# A nanobody against biotin carboxyl carrier protein

The target is the biotin carboxyl carrier protein of acetyl-CoA carboxylase from Eubacterium, which carries the enzyme's biotin cofactor.

Target sequence: MGIDDIKNLIREVSQADIDTFEYEENNTRVYISKNSGGNNVSENISTEKNITKTDIADINMDNKEENINEKEIISPLVGTVYLAPGENEEPFVSVGDKIEKGQIVAIVEAMKLMNEIEADCSGTLKKICVKNGEAVEYAQSLFIIEE

Starting nanobody: EVQLQASGGGLVQAGGSLRLSCAASGRTSYIQAMAWFRQAPGKEREFVTAIGWSGGSTSYTDSVKGRFTISRDNAKNTVYLEMNSLKPEDTAVYYCATRGVGGLGQVESPERIKYWGQGTQVTVSS

The site spans loops and strands, with a hydrophobic patch at target Pro85 and Phe92 and acidic groups at target Glu89, Glu90, Asp97, Glu100 and Glu116. Numbering is sequential along each chain, not by an antibody scheme. All structures and binding effects here are model predictions, not experimental findings.

Each round mutates the running best, initially the starting nanobody.

## Contacts across the three CDRs

Round 1 makes Q32K and Q106R. Binder Gln32 packs against target Gln103 and Ile104, while binder Gln106 rests on target Asp97 and hydrogen-bonds to Gln103 and the Lys98 backbone. Computed binding drops sharply. No reliable pose emerges; the longer, charged side chains may not reproduce the glutamines' hydrogen bonds.

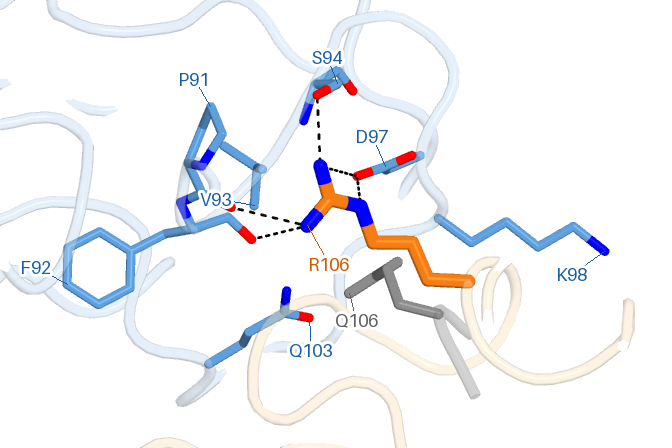
Q106R near target Asp97, Lys98 and Gln103, with the old side chain gray, the new one orange and target residues blue. The close-ups each come from a single predicted structure, whose polar contacts are dashed; only those that persist from model to model count as bonds in the text.

Round 2 combines Y30Q, S57G and L104P. Binder Tyr30 lies against target Pro85, Phe92, Ile107 and Glu116, binder Ser57 grazes target Glu100, and binder Leu104 packs against that glutamate. The variant is predicted to bind far more weakly. Its placement is uncertain, and losing the aromatic ring or constraining CDR3 with proline could be responsible.

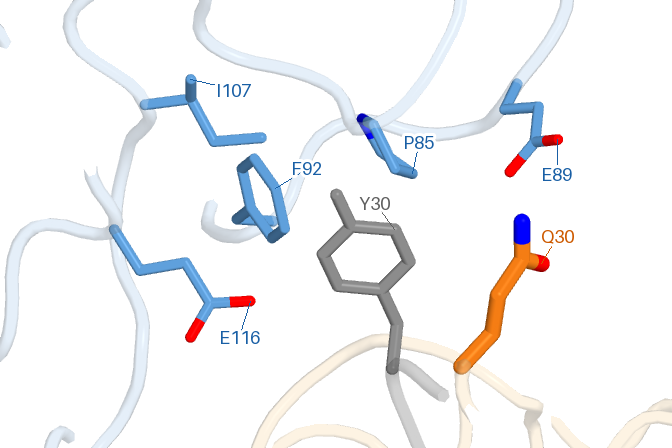
Y30Q beside target Pro85, Phe92, Ile107 and Glu116.

Round 3 tries Y30G, S57Y and K114R. Besides the same Tyr30 and Ser57, it replaces binder Lys114, which brushes target Asn88 and Glu90. The set is predicted to be strongly deleterious. The model finds no convincing arrangement, perhaps because glycine leaves the hydrophobic patch uncovered.

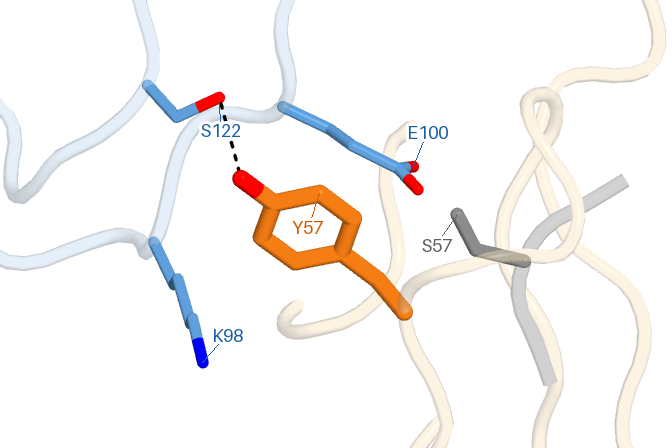
S57Y near target Lys98, Glu100 and Ser122.

Round 4 pairs R27D with S54Y. Binder Arg27 forms a salt bridge with target Glu89, and binder Ser54 hydrogen-bonds to the target Lys101 backbone and touches Gly102. Computed binding falls steeply. With no dependable pose, charge repulsion at 27 and crowding at 54 are only plausible explanations.

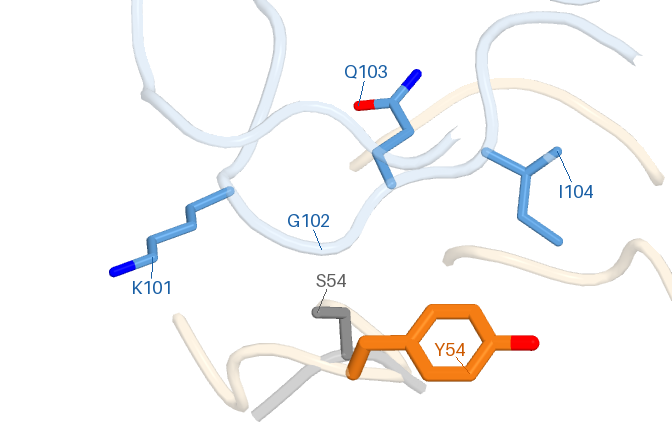
S54Y beside target Lys101, Gly102, Gln103 and Ile104.

## The Pro85–Phe92 patch and its acidic neighbours

Round 5 introduces Y30D, S57I and V101D. Binder Tyr30 and Val101 share target Pro85 and Phe92, while Ser57 sits lightly by target Glu100. The mutations are predicted to destabilize the complex severely. The geometry is unresolved, but burying carboxylates on a hydrophobic patch edged with acids is probably costly.

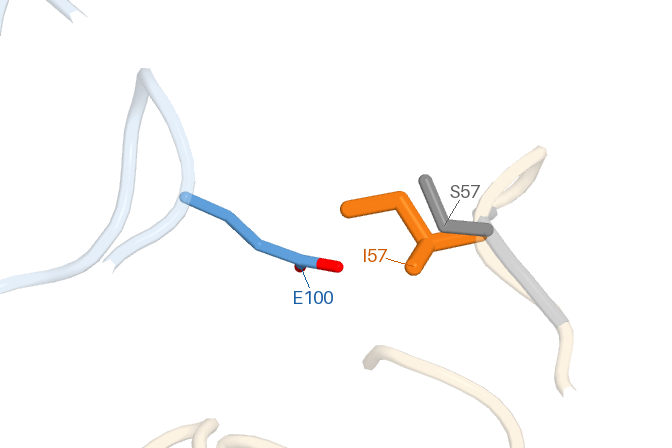
S57I near target Glu100, with the variant laid onto the earlier design's pose.

Round 6 makes R99F and Q106S, replacing binder Arg99, salt-bridged to target Glu90, and Gln106, which reaches target Asp97, Lys98 and Gln103. Much weaker binding is predicted. No trustworthy pose results; phenylalanine cannot form a salt bridge, and serine may be too short to replace glutamine.

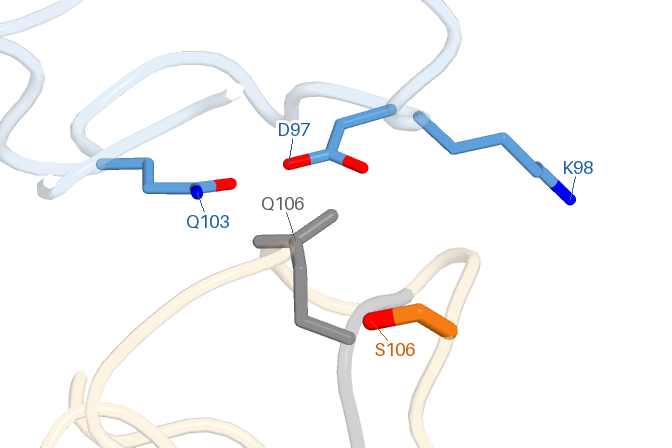
Q106S near target Asp97, Lys98 and Gln103, superimposed on the earlier pose.

Round 7 brings Q32L, V101E and G102S. Binder Gln32 hydrogen-bonds to the target Ile104 backbone, Val101 covers the hydrophobic patch, and binder Gly102 skims target Phe92 and Gln103. Computed binding goes far down. The nanobody cannot be placed reliably, possibly because a hydrogen-bonding group is lost and a charge meets the patch.

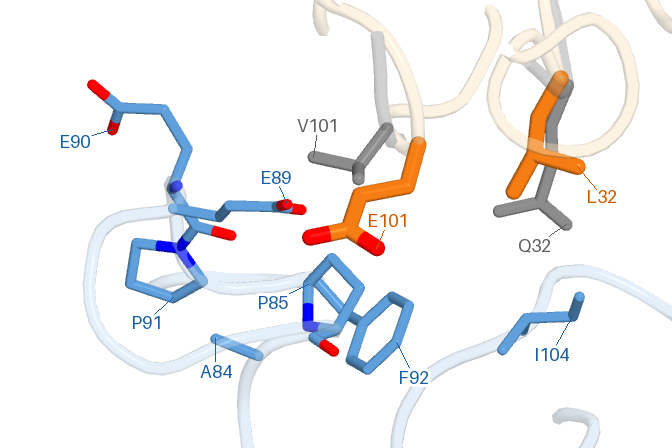
V101E and Q32L near target Pro85, Phe92 and Ile104, overlaid on the earlier pose.

Round 8 tests Y30R, V101G and R112N, changing both binder residues on the patch and Arg112, which pairs with target Asp97. The predicted effect is heavily deleterious. No clear pose remains, which may reflect losing hydrophobic cover and a salt bridge together.

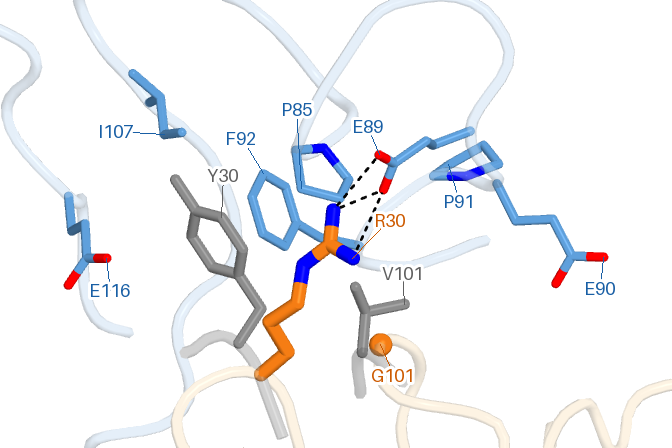
Y30R and V101G around target Pro85, Phe92, Ile107 and Glu116.

## The tip of CDR3

Round 9 combines V101Y, G103K and L104H. Binder Val101 meets target Pro85 and Phe92, binder Gly103 lightly touches target Gln103, and Leu104 leans on target Glu100. The complex is predicted to be greatly destabilized. Its structure is uncertain; the loop may lack room for the added bulk.

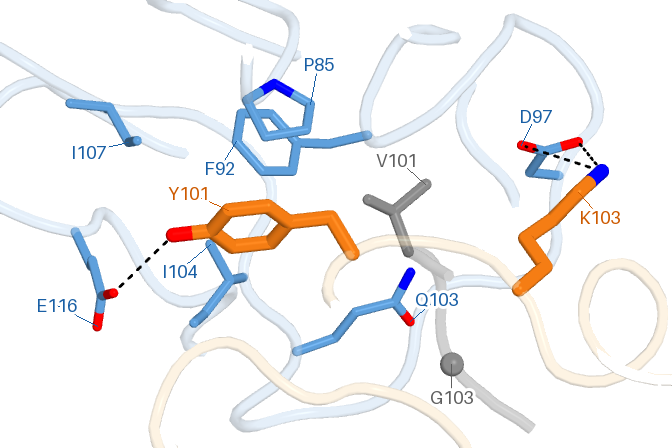
V101Y and G103K near target Pro85, Phe92, Asp97 and Gln103.

Round 10 changes the same binder residues, with the same contacts, through V101I, G103Y and L104W. This variant is predicted to bind much more weakly, again without a credible pose. Isoleucine is a modest change, so suspicion falls on the large rings or the lost glycine flexibility.

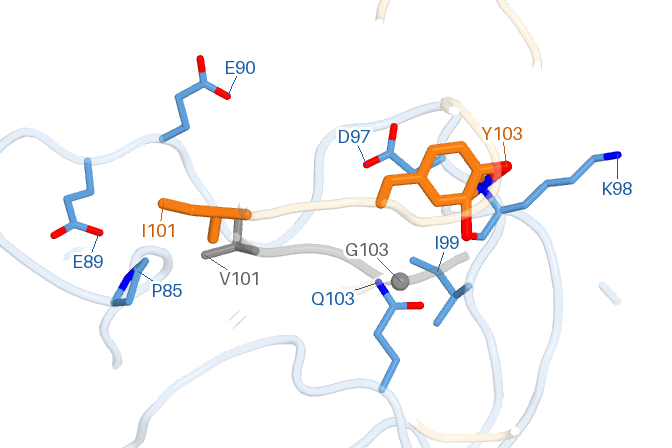
V101I and G103Y near target Pro85, Glu90, Asp97 and Gln103.

Round 11 makes S29R and G105N. Binder Ser29 has no steady contact, and Gly105 just reaches target Lys98. Computed binding goes up, and the pair enters the running best.

Binder Arg29 forms a salt bridge with target Glu116. Binder Asn105 packs against target Asp97 and Lys98 and hydrogen-bonds to the Gly96 and Lys98 backbones. Nearby, binder Tyr30 gains a hydrogen bond to target Glu116 and Ser54 bonds to target Glu100, although Tyr30, Gln32 and Arg99 lose some packing. Giving underused positions complementary polar groups probably outweighs those losses.

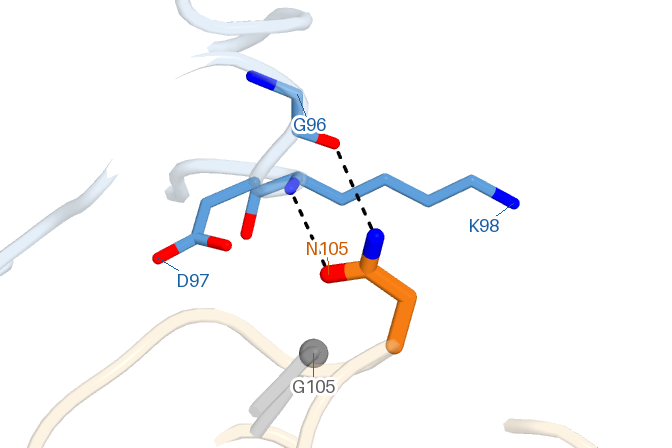
G105N beside target Gly96, Asp97 and Lys98.

## Target Glu100 and the surrounding loops

Round 12 introduces W53K, G56E and S57Y. Binder Trp53 grazes target Glu100, to which Gly56 and Ser57 now hydrogen-bond. The variant is predicted to bind more tightly and becomes the running best.

All three new residues bond to target Glu100 through their backbones. Binder Glu56 also packs against it and hydrogen-bonds to target Ser122, while binder Tyr57 lies across target Lys98, Glu100 and Ser122 and bonds to the Gly123 backbone. This broader footprint likely offsets contacts lost by binder Ser54 and Gly55. S57Y also appeared in round 3, so its companions or the background evidently matter.

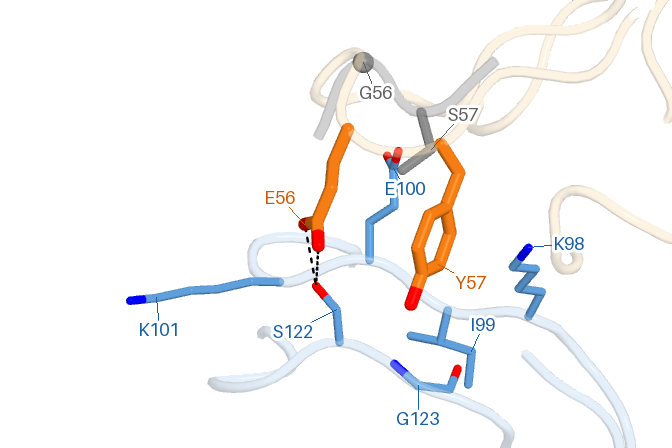
S57Y and G56E near target Lys98, Glu100, Ser122 and Gly123.

Round 13 pairs R27G with G52S. Binder Arg27 still bridges to target Glu89, and Gly52 barely reaches target Glu100. The pair is predicted to be highly deleterious. No pose is well supported; as in round 4, losing the arginine's charge may contribute.

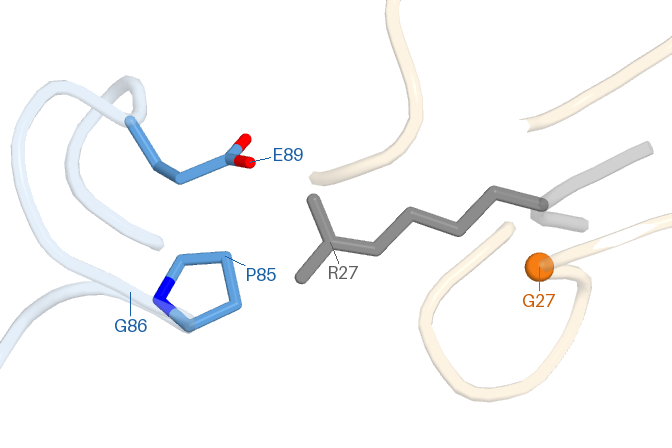
R27G near target Pro85, Gly86 and Glu89.

Round 14 makes Y30Q and N105T. Binder Tyr30 now packs against target Pro85, Phe92, Ile104 and Glu116, and Asn105 bonds to the target Lys98 backbone. Computed binding declines steeply, leaving the placement unresolved. Glutamine probably covers less of the patch, and threonine may not reach the backbone.

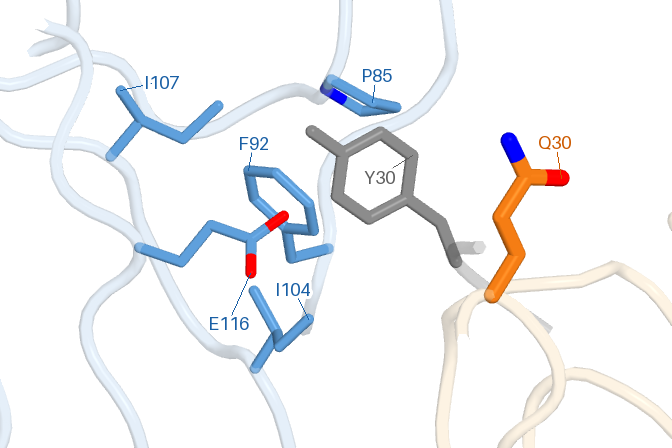
Y30Q beside target Pro85, Phe92, Ile104 and Glu116.

Round 15 tries R27I, G55K and Y57V. Binder Arg27 pairs with target Glu89, Gly55 skims target Glu100, and Tyr57 reaches target Lys98, Glu100, Ser122 and Gly123. The set is predicted to destabilize the complex greatly.

Binder Ile27 and Lys55 make no steady contact, and Val57 only brushes target Glu100. Binder Glu56 loses its contacts too, suggesting that it relies on its neighbours. Added packing of binder Asn105 on target Lys98 apparently cannot compensate.

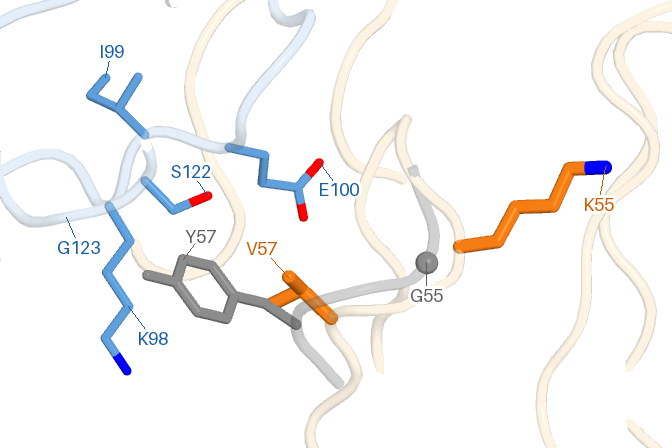
Y57V and G55K near target Lys98, Glu100, Ser122 and Gly123.

Round 16 combines E56I, R99K and L104P. Binder Glu56 bonds to target Glu100 and Ser122, Arg99 pairs with target Glu90, and Leu104 now shares a backbone hydrogen bond with target Lys98. Far weaker binding is predicted, with no secure pose. Proline's missing amide hydrogen and isoleucine's nonpolar side chain could both disrupt these bonds.

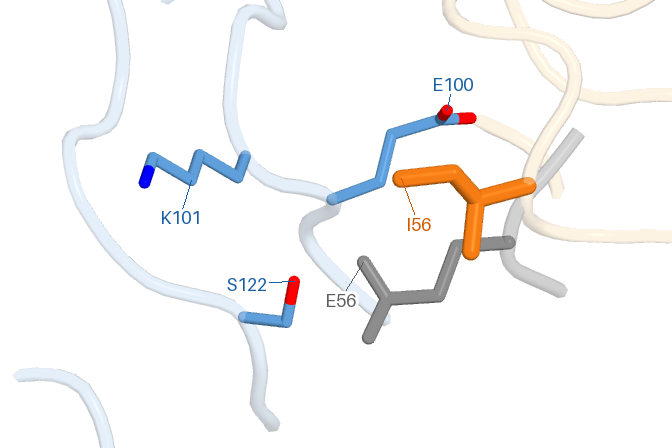
E56I near target Glu100, Lys101 and Ser122.

Round 17 tests Y30R and Y57F. Binder Tyr30 covers the patch and bonds to target Glu116, while Tyr57 bonds to the target Gly123 backbone. Computed binding goes down substantially. The model settles on no firm pose, and losing either the ring at 30 or the hydroxyl at 57 might explain it.

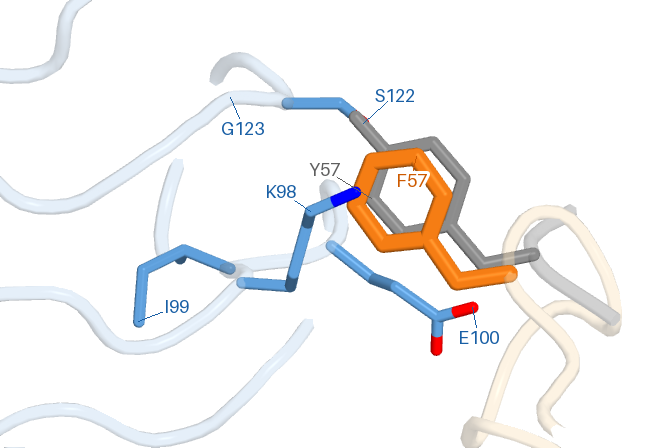
Y57F beside target Lys98, Glu100, Ser122 and Gly123.

Round 18 makes S54T and L104I. Binder Ser54 hydrogen-bonds to target Glu100, and Leu104 to the target Lys98 backbone. The pair is predicted to be beneficial and joins the running best. Those bonds persist, while binder Thr54 adds packing on target Glu100 and binder Ile104 on target Lys98. Branching near the backbone probably fills space without disturbing the polar contacts.

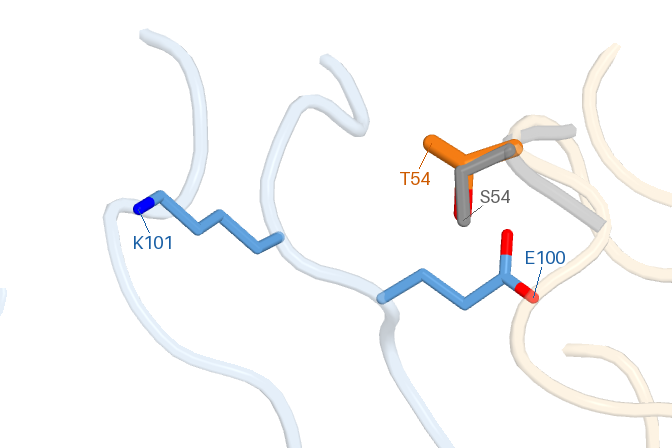
S54T beside target Glu100 and Lys101.

## The whole interface

The best design overall carries S29R, W53K, S54T, G56E, S57Y, L104I and G105N. It has a confidently modelled interface and is predicted to bind far more tightly than the start.

Final nanobody: EVQLQASGGGLVQAGGSLRLSCAASGRTRYIQAMAWFRQAPGKEREFVTAIGKTGEYTSYTDSVKGRFTISRDNAKNTVYLEMNSLKPEDTAVYYCATRGVGGINQVESPERIKYWGQGTQVTVSS

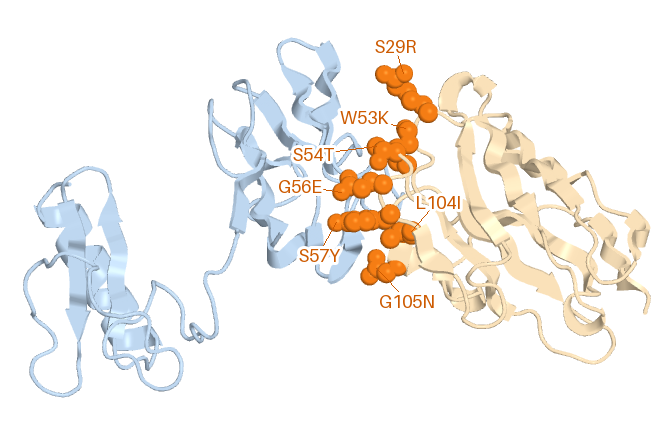
The final complex, with the target pale blue, the binder pale orange and the mutated side chains as orange spheres.

Because mutations always come in groups, individual preferences are inferences. The predictions favor an aromatic binder Tyr30 and a compact, hydrophobic Val101 over target Pro85 and Phe92. Around them, binder arginines at 27, 29 and 99 pair with target Glu89, Glu116 and Glu90, respectively.

In CDR2, they favor backbone hydrogen bonds around target Glu100, supported by binder Thr54, with polar reach from Glu56 and Tyr57 to target Ser122 and Gly123. In CDR3, they favor glycines at binder positions 102 and 103, a branched aliphatic residue at 104, and amides at 105 and 106 along target Gly96 to Lys98.

Variants that put charge on the hydrophobic patch, replace Tyr30, remove the arginine at 27 or 99, or bring proline or large rings into the CDR3 tip are all predicted to bind much more weakly, making these changes to avoid.